The target is a bacterial HigB family toxin from a type II toxin-antitoxin system: MKLRGVRTLEKFKKKHADVSGPLNAWRAEVEAAQWEGPQAVKERFPHASILADNRIIFNIKGNHYRLVVQVRYVNQLVMIEWIGTHAEYDKKTFG

The starting design is a 73-residue minibinder: MKKLSKKERRRKERQYRRNKRRYRRKARKLIRKYGVNLDEDDYENIDDMIEFYAIDGDEKNFMKNLKELLEAQ

Co-folded model of the target and the binder:
């Protein structure tokens, strides 16, 4: 997959040093992957939440951080929409 | 785009370019409305949003995520 909006991740790593390793591992997995649909994502990331509009929530560093993306499977694109702590996510309500 | 005729591909490319122009205009207006200072990384993220959401004309998610970026300033 090709990532878009990666500067959101770089800004977050500057604020949260402990996320860099897990987030870099997640990024490497996704960039190496060729997902054809949501099932392929769940096979690799069983705890990911699949939402409407091809949006996915990943857990980063266990329950510490939430990463929200939108996927275009036809184009092999992943757009980084948001990242934050578990507590910040609970306050935002994503649809 | 894959397995489309040349005529269909050209039509989709024109729509994509129209969508990008429209989203650039909307982004400029919304940035001005919020009155926030953006750095180079923020503008590059906005360009990535424009290019991503313009493919299918997904204005709803483009505007939603643009507003979130501006509100986070």

The site spans a target helix carrying R7, T8, E10, K11 and K14, and strands carrying R55, Q70, R72, L77, M79 and E81. It is rich in positive charge, with a hydrophobic patch at L77 and M79. The binder meets it mainly with its second helix, helped by the third and nearby loops. All structures and binding effects here are computed, and none has been tested by experiment.

The first mutant is D39N+D41A+D48N. Binder D39 and D41 form salt bridges with target K11 and R7, while D48 rests on target R4 and G5 and hydrogen bonds to the G5 backbone. The modelled interaction gets much weaker, with no reliable pose. Removing three negative charges opposite a positive surface is a plausible cause, though their effects can't be separated.

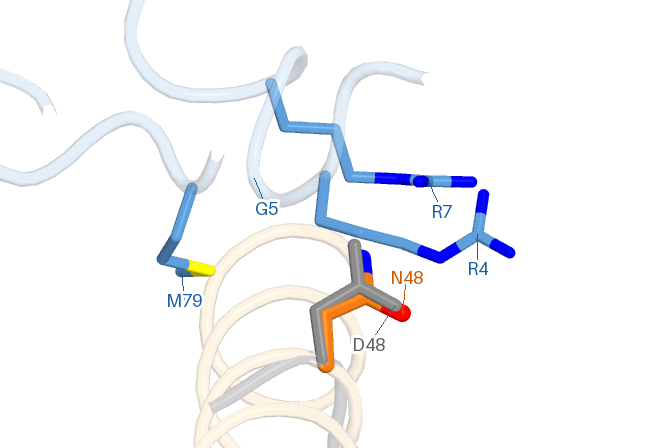
D48N, laid onto the earlier design's pose near target R4, G5, R7 and M79, with the old side chain gray, the new one orange and target residues blue. Only one of the repeated predictions is pictured each time, with dashes for its possible hydrogen bonds; a bond that most other predictions lack is treated as absent in the text.

Back on the starting design comes F52E+Y53N+N61K. Binder F52 lies against target Q70, R72, L77 and M79, Y53 touches M79 and hydrogen bonds to E81, and N61 hydrogen bonds to R55. This mutant is predicted to bind far more weakly and has no convincing placement. Trading two aromatic rings for polar groups may spoil the hydrophobic contact, and a lysine could repel target R55.

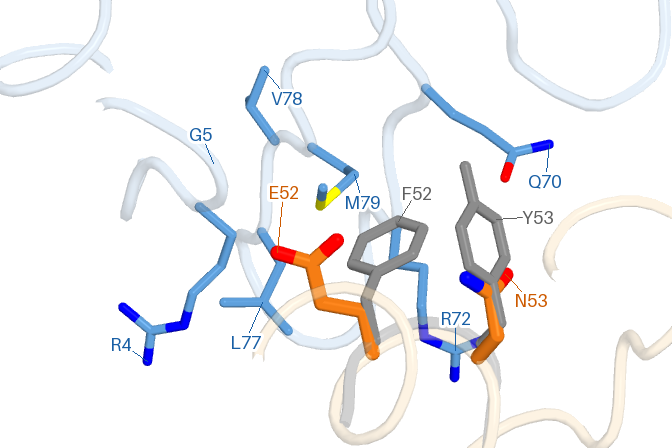
F52E and Y53N, laid onto the earlier design's pose near target Q70, R72, L77 and M79.

D48F+F52E+I55Y changes the binder aspartate beside target R4 and G5, the phenylalanine over L77 and M79, and an isoleucine resting on R72. Predicted binding drops steeply, and the pose is uncertain. Charge near the hydrophobic patch is again a suspect, but so are the two bulky new rings.

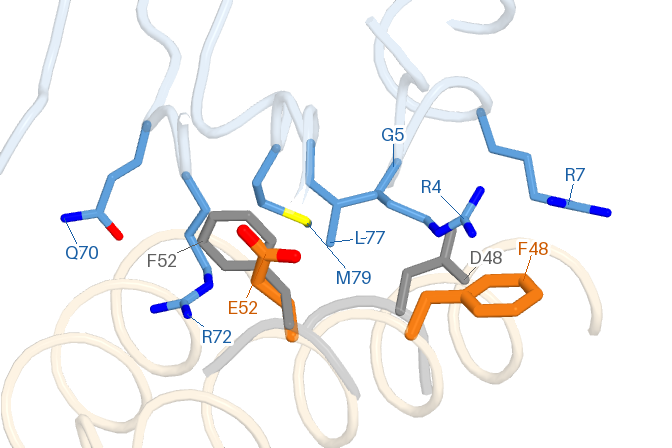
F52E and D48F, laid onto the earlier design's pose near target R4, G5, R72, L77 and M79.

D39Q alters just the binder loop residue that pairs with target K11. The modelled interaction is about as strong as before. The glutamine finds no lasting contact, so this salt bridge seems dispensable, perhaps because binder D42 also pairs with K11. The starting design stays the best so far.

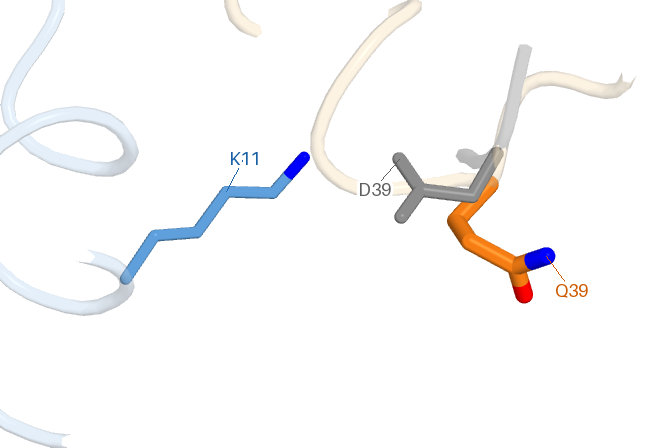
D39Q with target K11.

F52L puts a leucine in place of the ring that touches target Q70, R72, L77 and M79. The result is much weaker predicted binding, with no dependable pose. Since leucine is also hydrophobic, this spot probably needs the size and flat face of a ring.

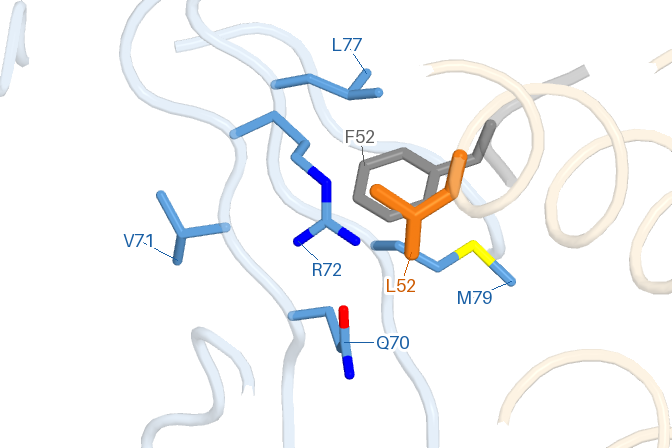
F52L with target Q70, V71, R72, L77 and M79.

In D56W, the residue replaced is a loop aspartate that forms a salt bridge with target R72. The modelled interaction gets weaker. The tryptophan leans on R72 and hydrogen bonds to target N75, while binder D58 takes up a salt bridge with R72 and binder I55 loses its contact there. The new arrangement apparently does not repay what it displaces.

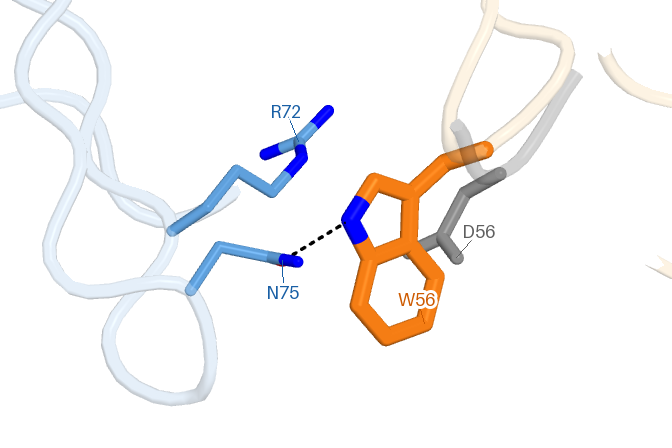
D56W with target R72 and N75.

Next door, I55L swaps the isoleucine on target R72 for its isomer. Predicted binding holds steady. Leucine keeps that contact and also reaches target N75, suggesting that either shape fits. The mutation is not kept.

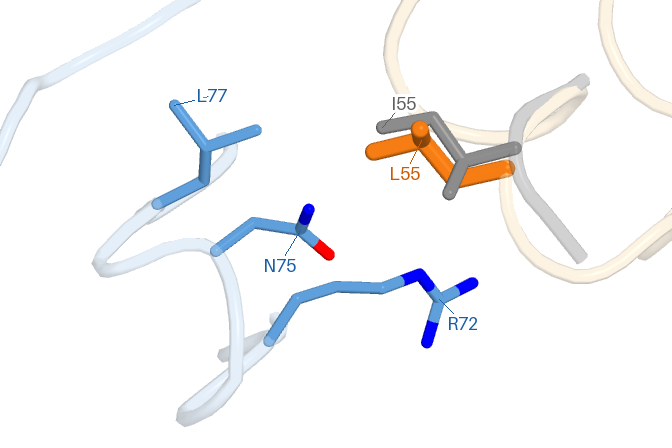
I55L with target R72, N75 and L77.

N65H changes a third-helix asparagine that touches and hydrogen bonds to target E81. The mutant is predicted to bind much more tightly and becomes the best design so far. Histidine lies against target M79 and E81 and hydrogen bonds to the E81 backbone, and binder I55 now reaches target N75. A ring that offers both packing surface and polar atoms seems well suited to this strand.

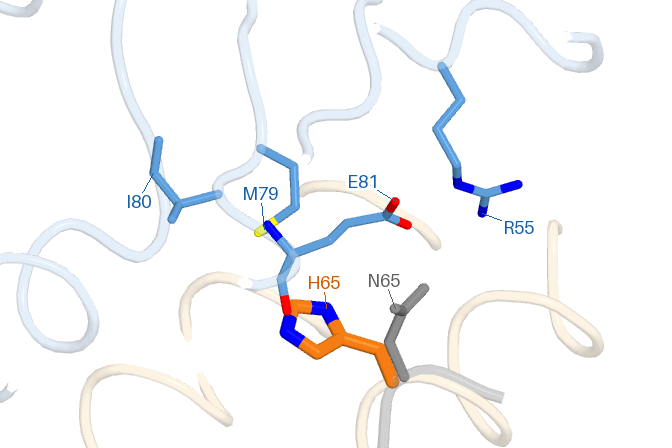
N65H with target R55, M79, I80 and E81.

With H65 in place, K64R changes a binder lysine that sits close to the positive target R55. The modelled interaction hardly changes, and the lysine stays. Arginine leaves the same two like charges side by side, which may be why.

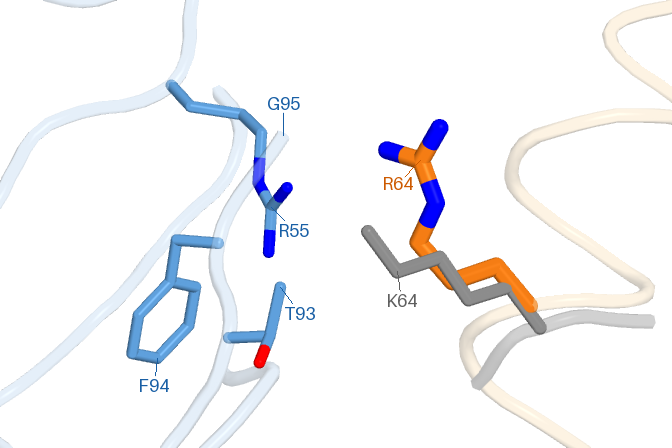
K64R with target R55, T93, F94 and G95.

D42Y+M49D+K64R combines that swap with two others. In the starting model, binder D42 pairs with target K11 and M49 touches target M79. Predicted binding is far weaker, and no trustworthy pose emerges. K64R alone was neutral, so suspicion falls on the lost salt bridge, the new charge beside M79, or both.

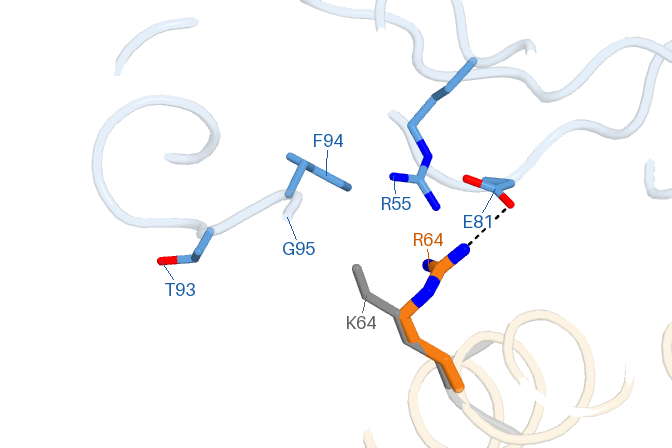
K64R with target R55, E81, T93, F94 and G95.

N45G removes a binder side chain that sits against target G5 and R7 and hydrogen bonds to T8. The modelled interaction weakens sharply. Glycine only grazes R7, binder E44 loses its packing and salt bridge with R7, and binder D39 lets go of target K11. Position 45 seems to support its neighbors' contacts, and glycine may also loosen the helix.

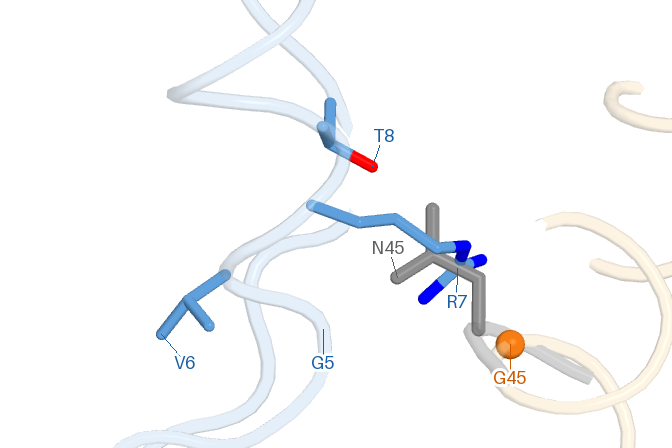
N45G with target G5, V6, R7 and T8.

E68S shortens a glutamate that, in the best design so far, only brushes target E81, K92 and F94. This mutant is predicted to bind more tightly, and it is carried forward. Serine makes little contact itself, skimming target W82 and K92. However, binder Y53 moves its hydrogen bond from target E81 to Q70, and both Y53 and binder N61 now rest on Q70. Removing a negative charge near E81 may let the third helix settle better.

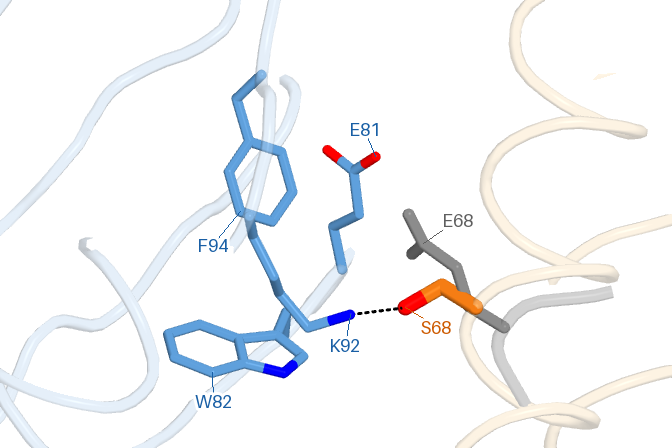
E68S with target E81, W82, K92 and F94.

On the design with H65 and S68 comes D41W+N45I+K64R. Here binder D41 touches target R7 and K11, N45 touches G5 and hydrogen bonds to T8, and K64 remains near R55. The modelled interaction gets stronger, and all three mutations enter the best design so far. Tryptophan spreads across target R7, E10, K11 and K14, and isoleucine sits against R7 and T8. Binder R64 still faces R55, while M49 eases away from target M79. Long charged side chains have hydrocarbon stems that nonpolar groups can cover, which may explain the gain, though this mutant can't divide the credit.

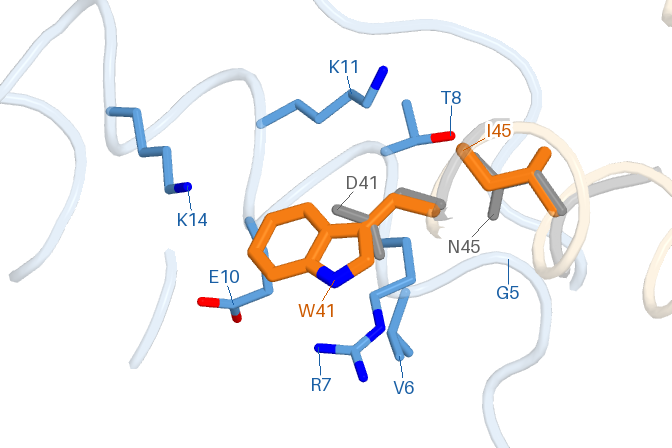
D41W and N45I with target G5, R7, T8, E10, K11 and K14.

M49L replaces a methionine that now makes only faint contact with target M79. Predicted binding gets weaker. Leucine does pack against M79, but binder I55 and D56 stop packing on target R72, while binder D58 gains a salt bridge to it. The branched side chain may shift the helix, gaining one contact at the expense of others.

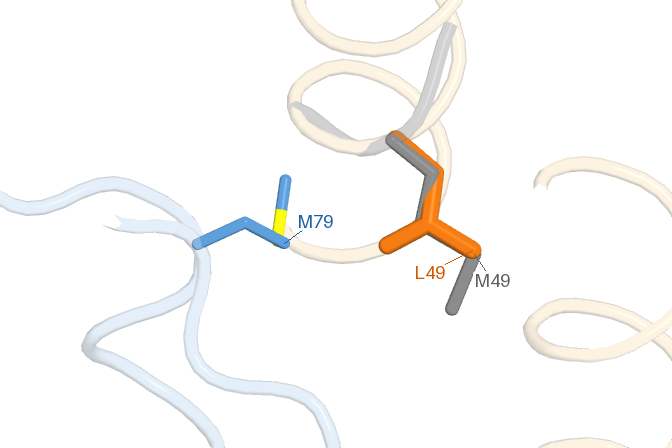
M49L with target M79.

H65L exchanges the histidine that lies on target M79 and E81 and, in this design, hydrogen bonds to the backbone of both I80 and E81. The mutant is predicted to bind more weakly. Leucine keeps the packing but cannot make those bonds. Binder M49 and Y53 gain contact with M79, but Y53 and N61 stop packing on target Q70, and N61 loses its bond to R55. The polar atoms of histidine probably help hold this region in register.

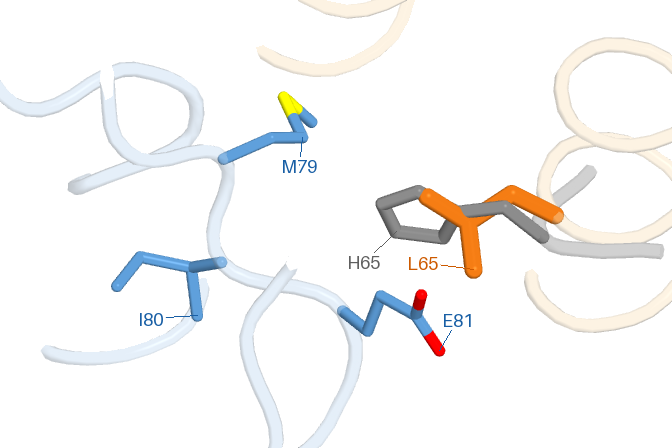
H65L with target M79, I80 and E81.

W41E puts a glutamate where the tryptophan covers target R7, E10, K11 and K14. The modelled interaction becomes much weaker. Glutamate touches K11 and forms a salt bridge with K14, but leaves R7 and E10. Even on this positive helix, broad coverage appears to be worth more than one charge pair.

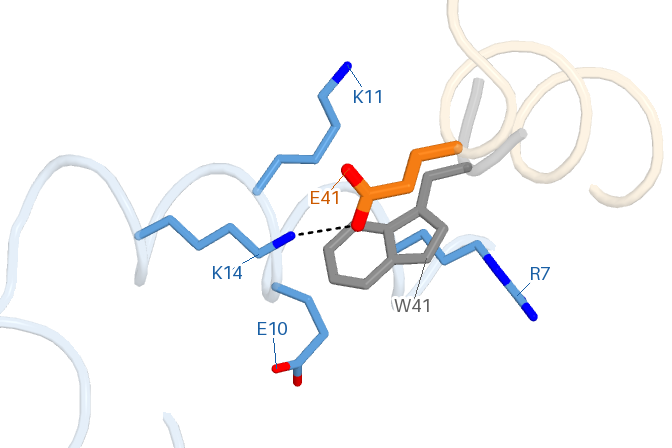
W41E with target R7, E10, K11 and K14.

I45F enlarges the binder residue lying against target R7 and T8. Predicted binding falls a long way. The ring sits on target G5 instead, binder W41 loses E10 and K11, and binder D39 loses its salt bridge. New contacts from binder D42 to target R7 and from F52 to target V71 do not compensate. Phenylalanine is probably too large here and pushes the helices out of alignment.

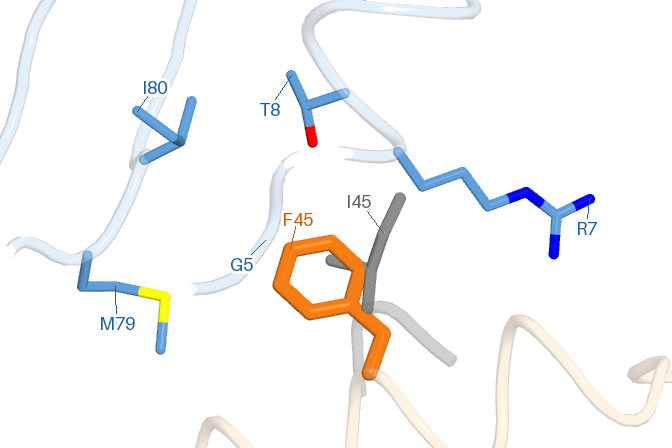
I45F with target G5, R7, T8, M79 and I80.

W41Y tries a smaller ring in place of the tryptophan spanning target R7, E10, K11 and K14. Predicted binding is essentially unchanged, and tryptophan is retained. Tyrosine lies on R7 and K11 and adds a hydrogen bond to R7, which may offset its shorter reach. Either ring seems to serve.

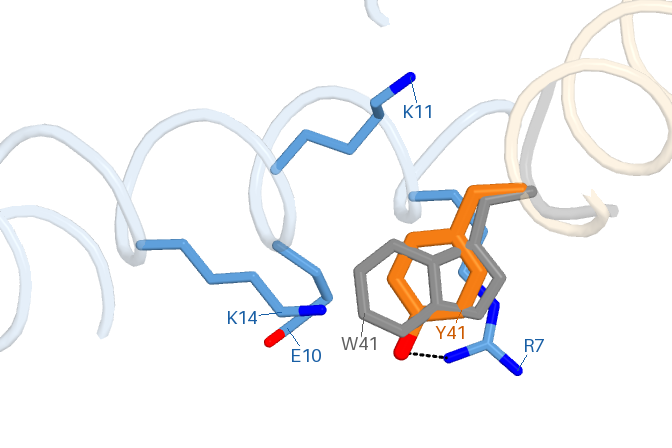
W41Y with target R7, E10, K11 and K14.

The best design overall carries D41W+N45I+K64R+N65H+E68S. It has a confidently modelled interface and is predicted to bind much more tightly than the starting design: MKKLSKKERRRKERQYRRNKRRYRRKARKLIRKYGVNLDEWDYEIIDDMIEFYAIDGDEKNFMRHLKSLLEAQ

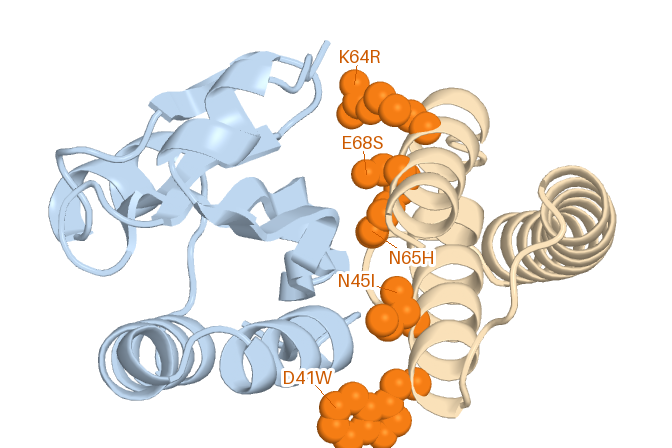
The final complex, with the target pale blue, the binder pale orange and side chains that differ from the start as orange spheres.

Against this target, the predictions favor three main anchors. On the target helix, they favor tryptophan or tyrosine at binder position 41 to cover R7 and K11, beside a medium-sized residue such as isoleucine at 45. Over target Q70, R72, L77 and M79, they favor phenylalanine at 52. At target I80 and E81, they favor histidine at 65, which both packs and hydrogen bonds to the backbone.

Around these anchors, the preferred models have aspartate at binder position 56 for target R72, isoleucine or leucine at 55, methionine at 49, and serine rather than glutamate at 68. They also retain binder D42 and E44 opposite target K11 and R7, D48 at the G5 backbone, Y53 at Q70 and N61 at R55, though none of these was changed alone. Position 39 tolerates glutamine, and 64 takes lysine or arginine.

The predictions argue against glutamate at 41, glycine or phenylalanine at 45, leucine at 49, 52 or 65, and tryptophan at 56. In these models, an added contact is a poor trade when it disturbs the ones around it.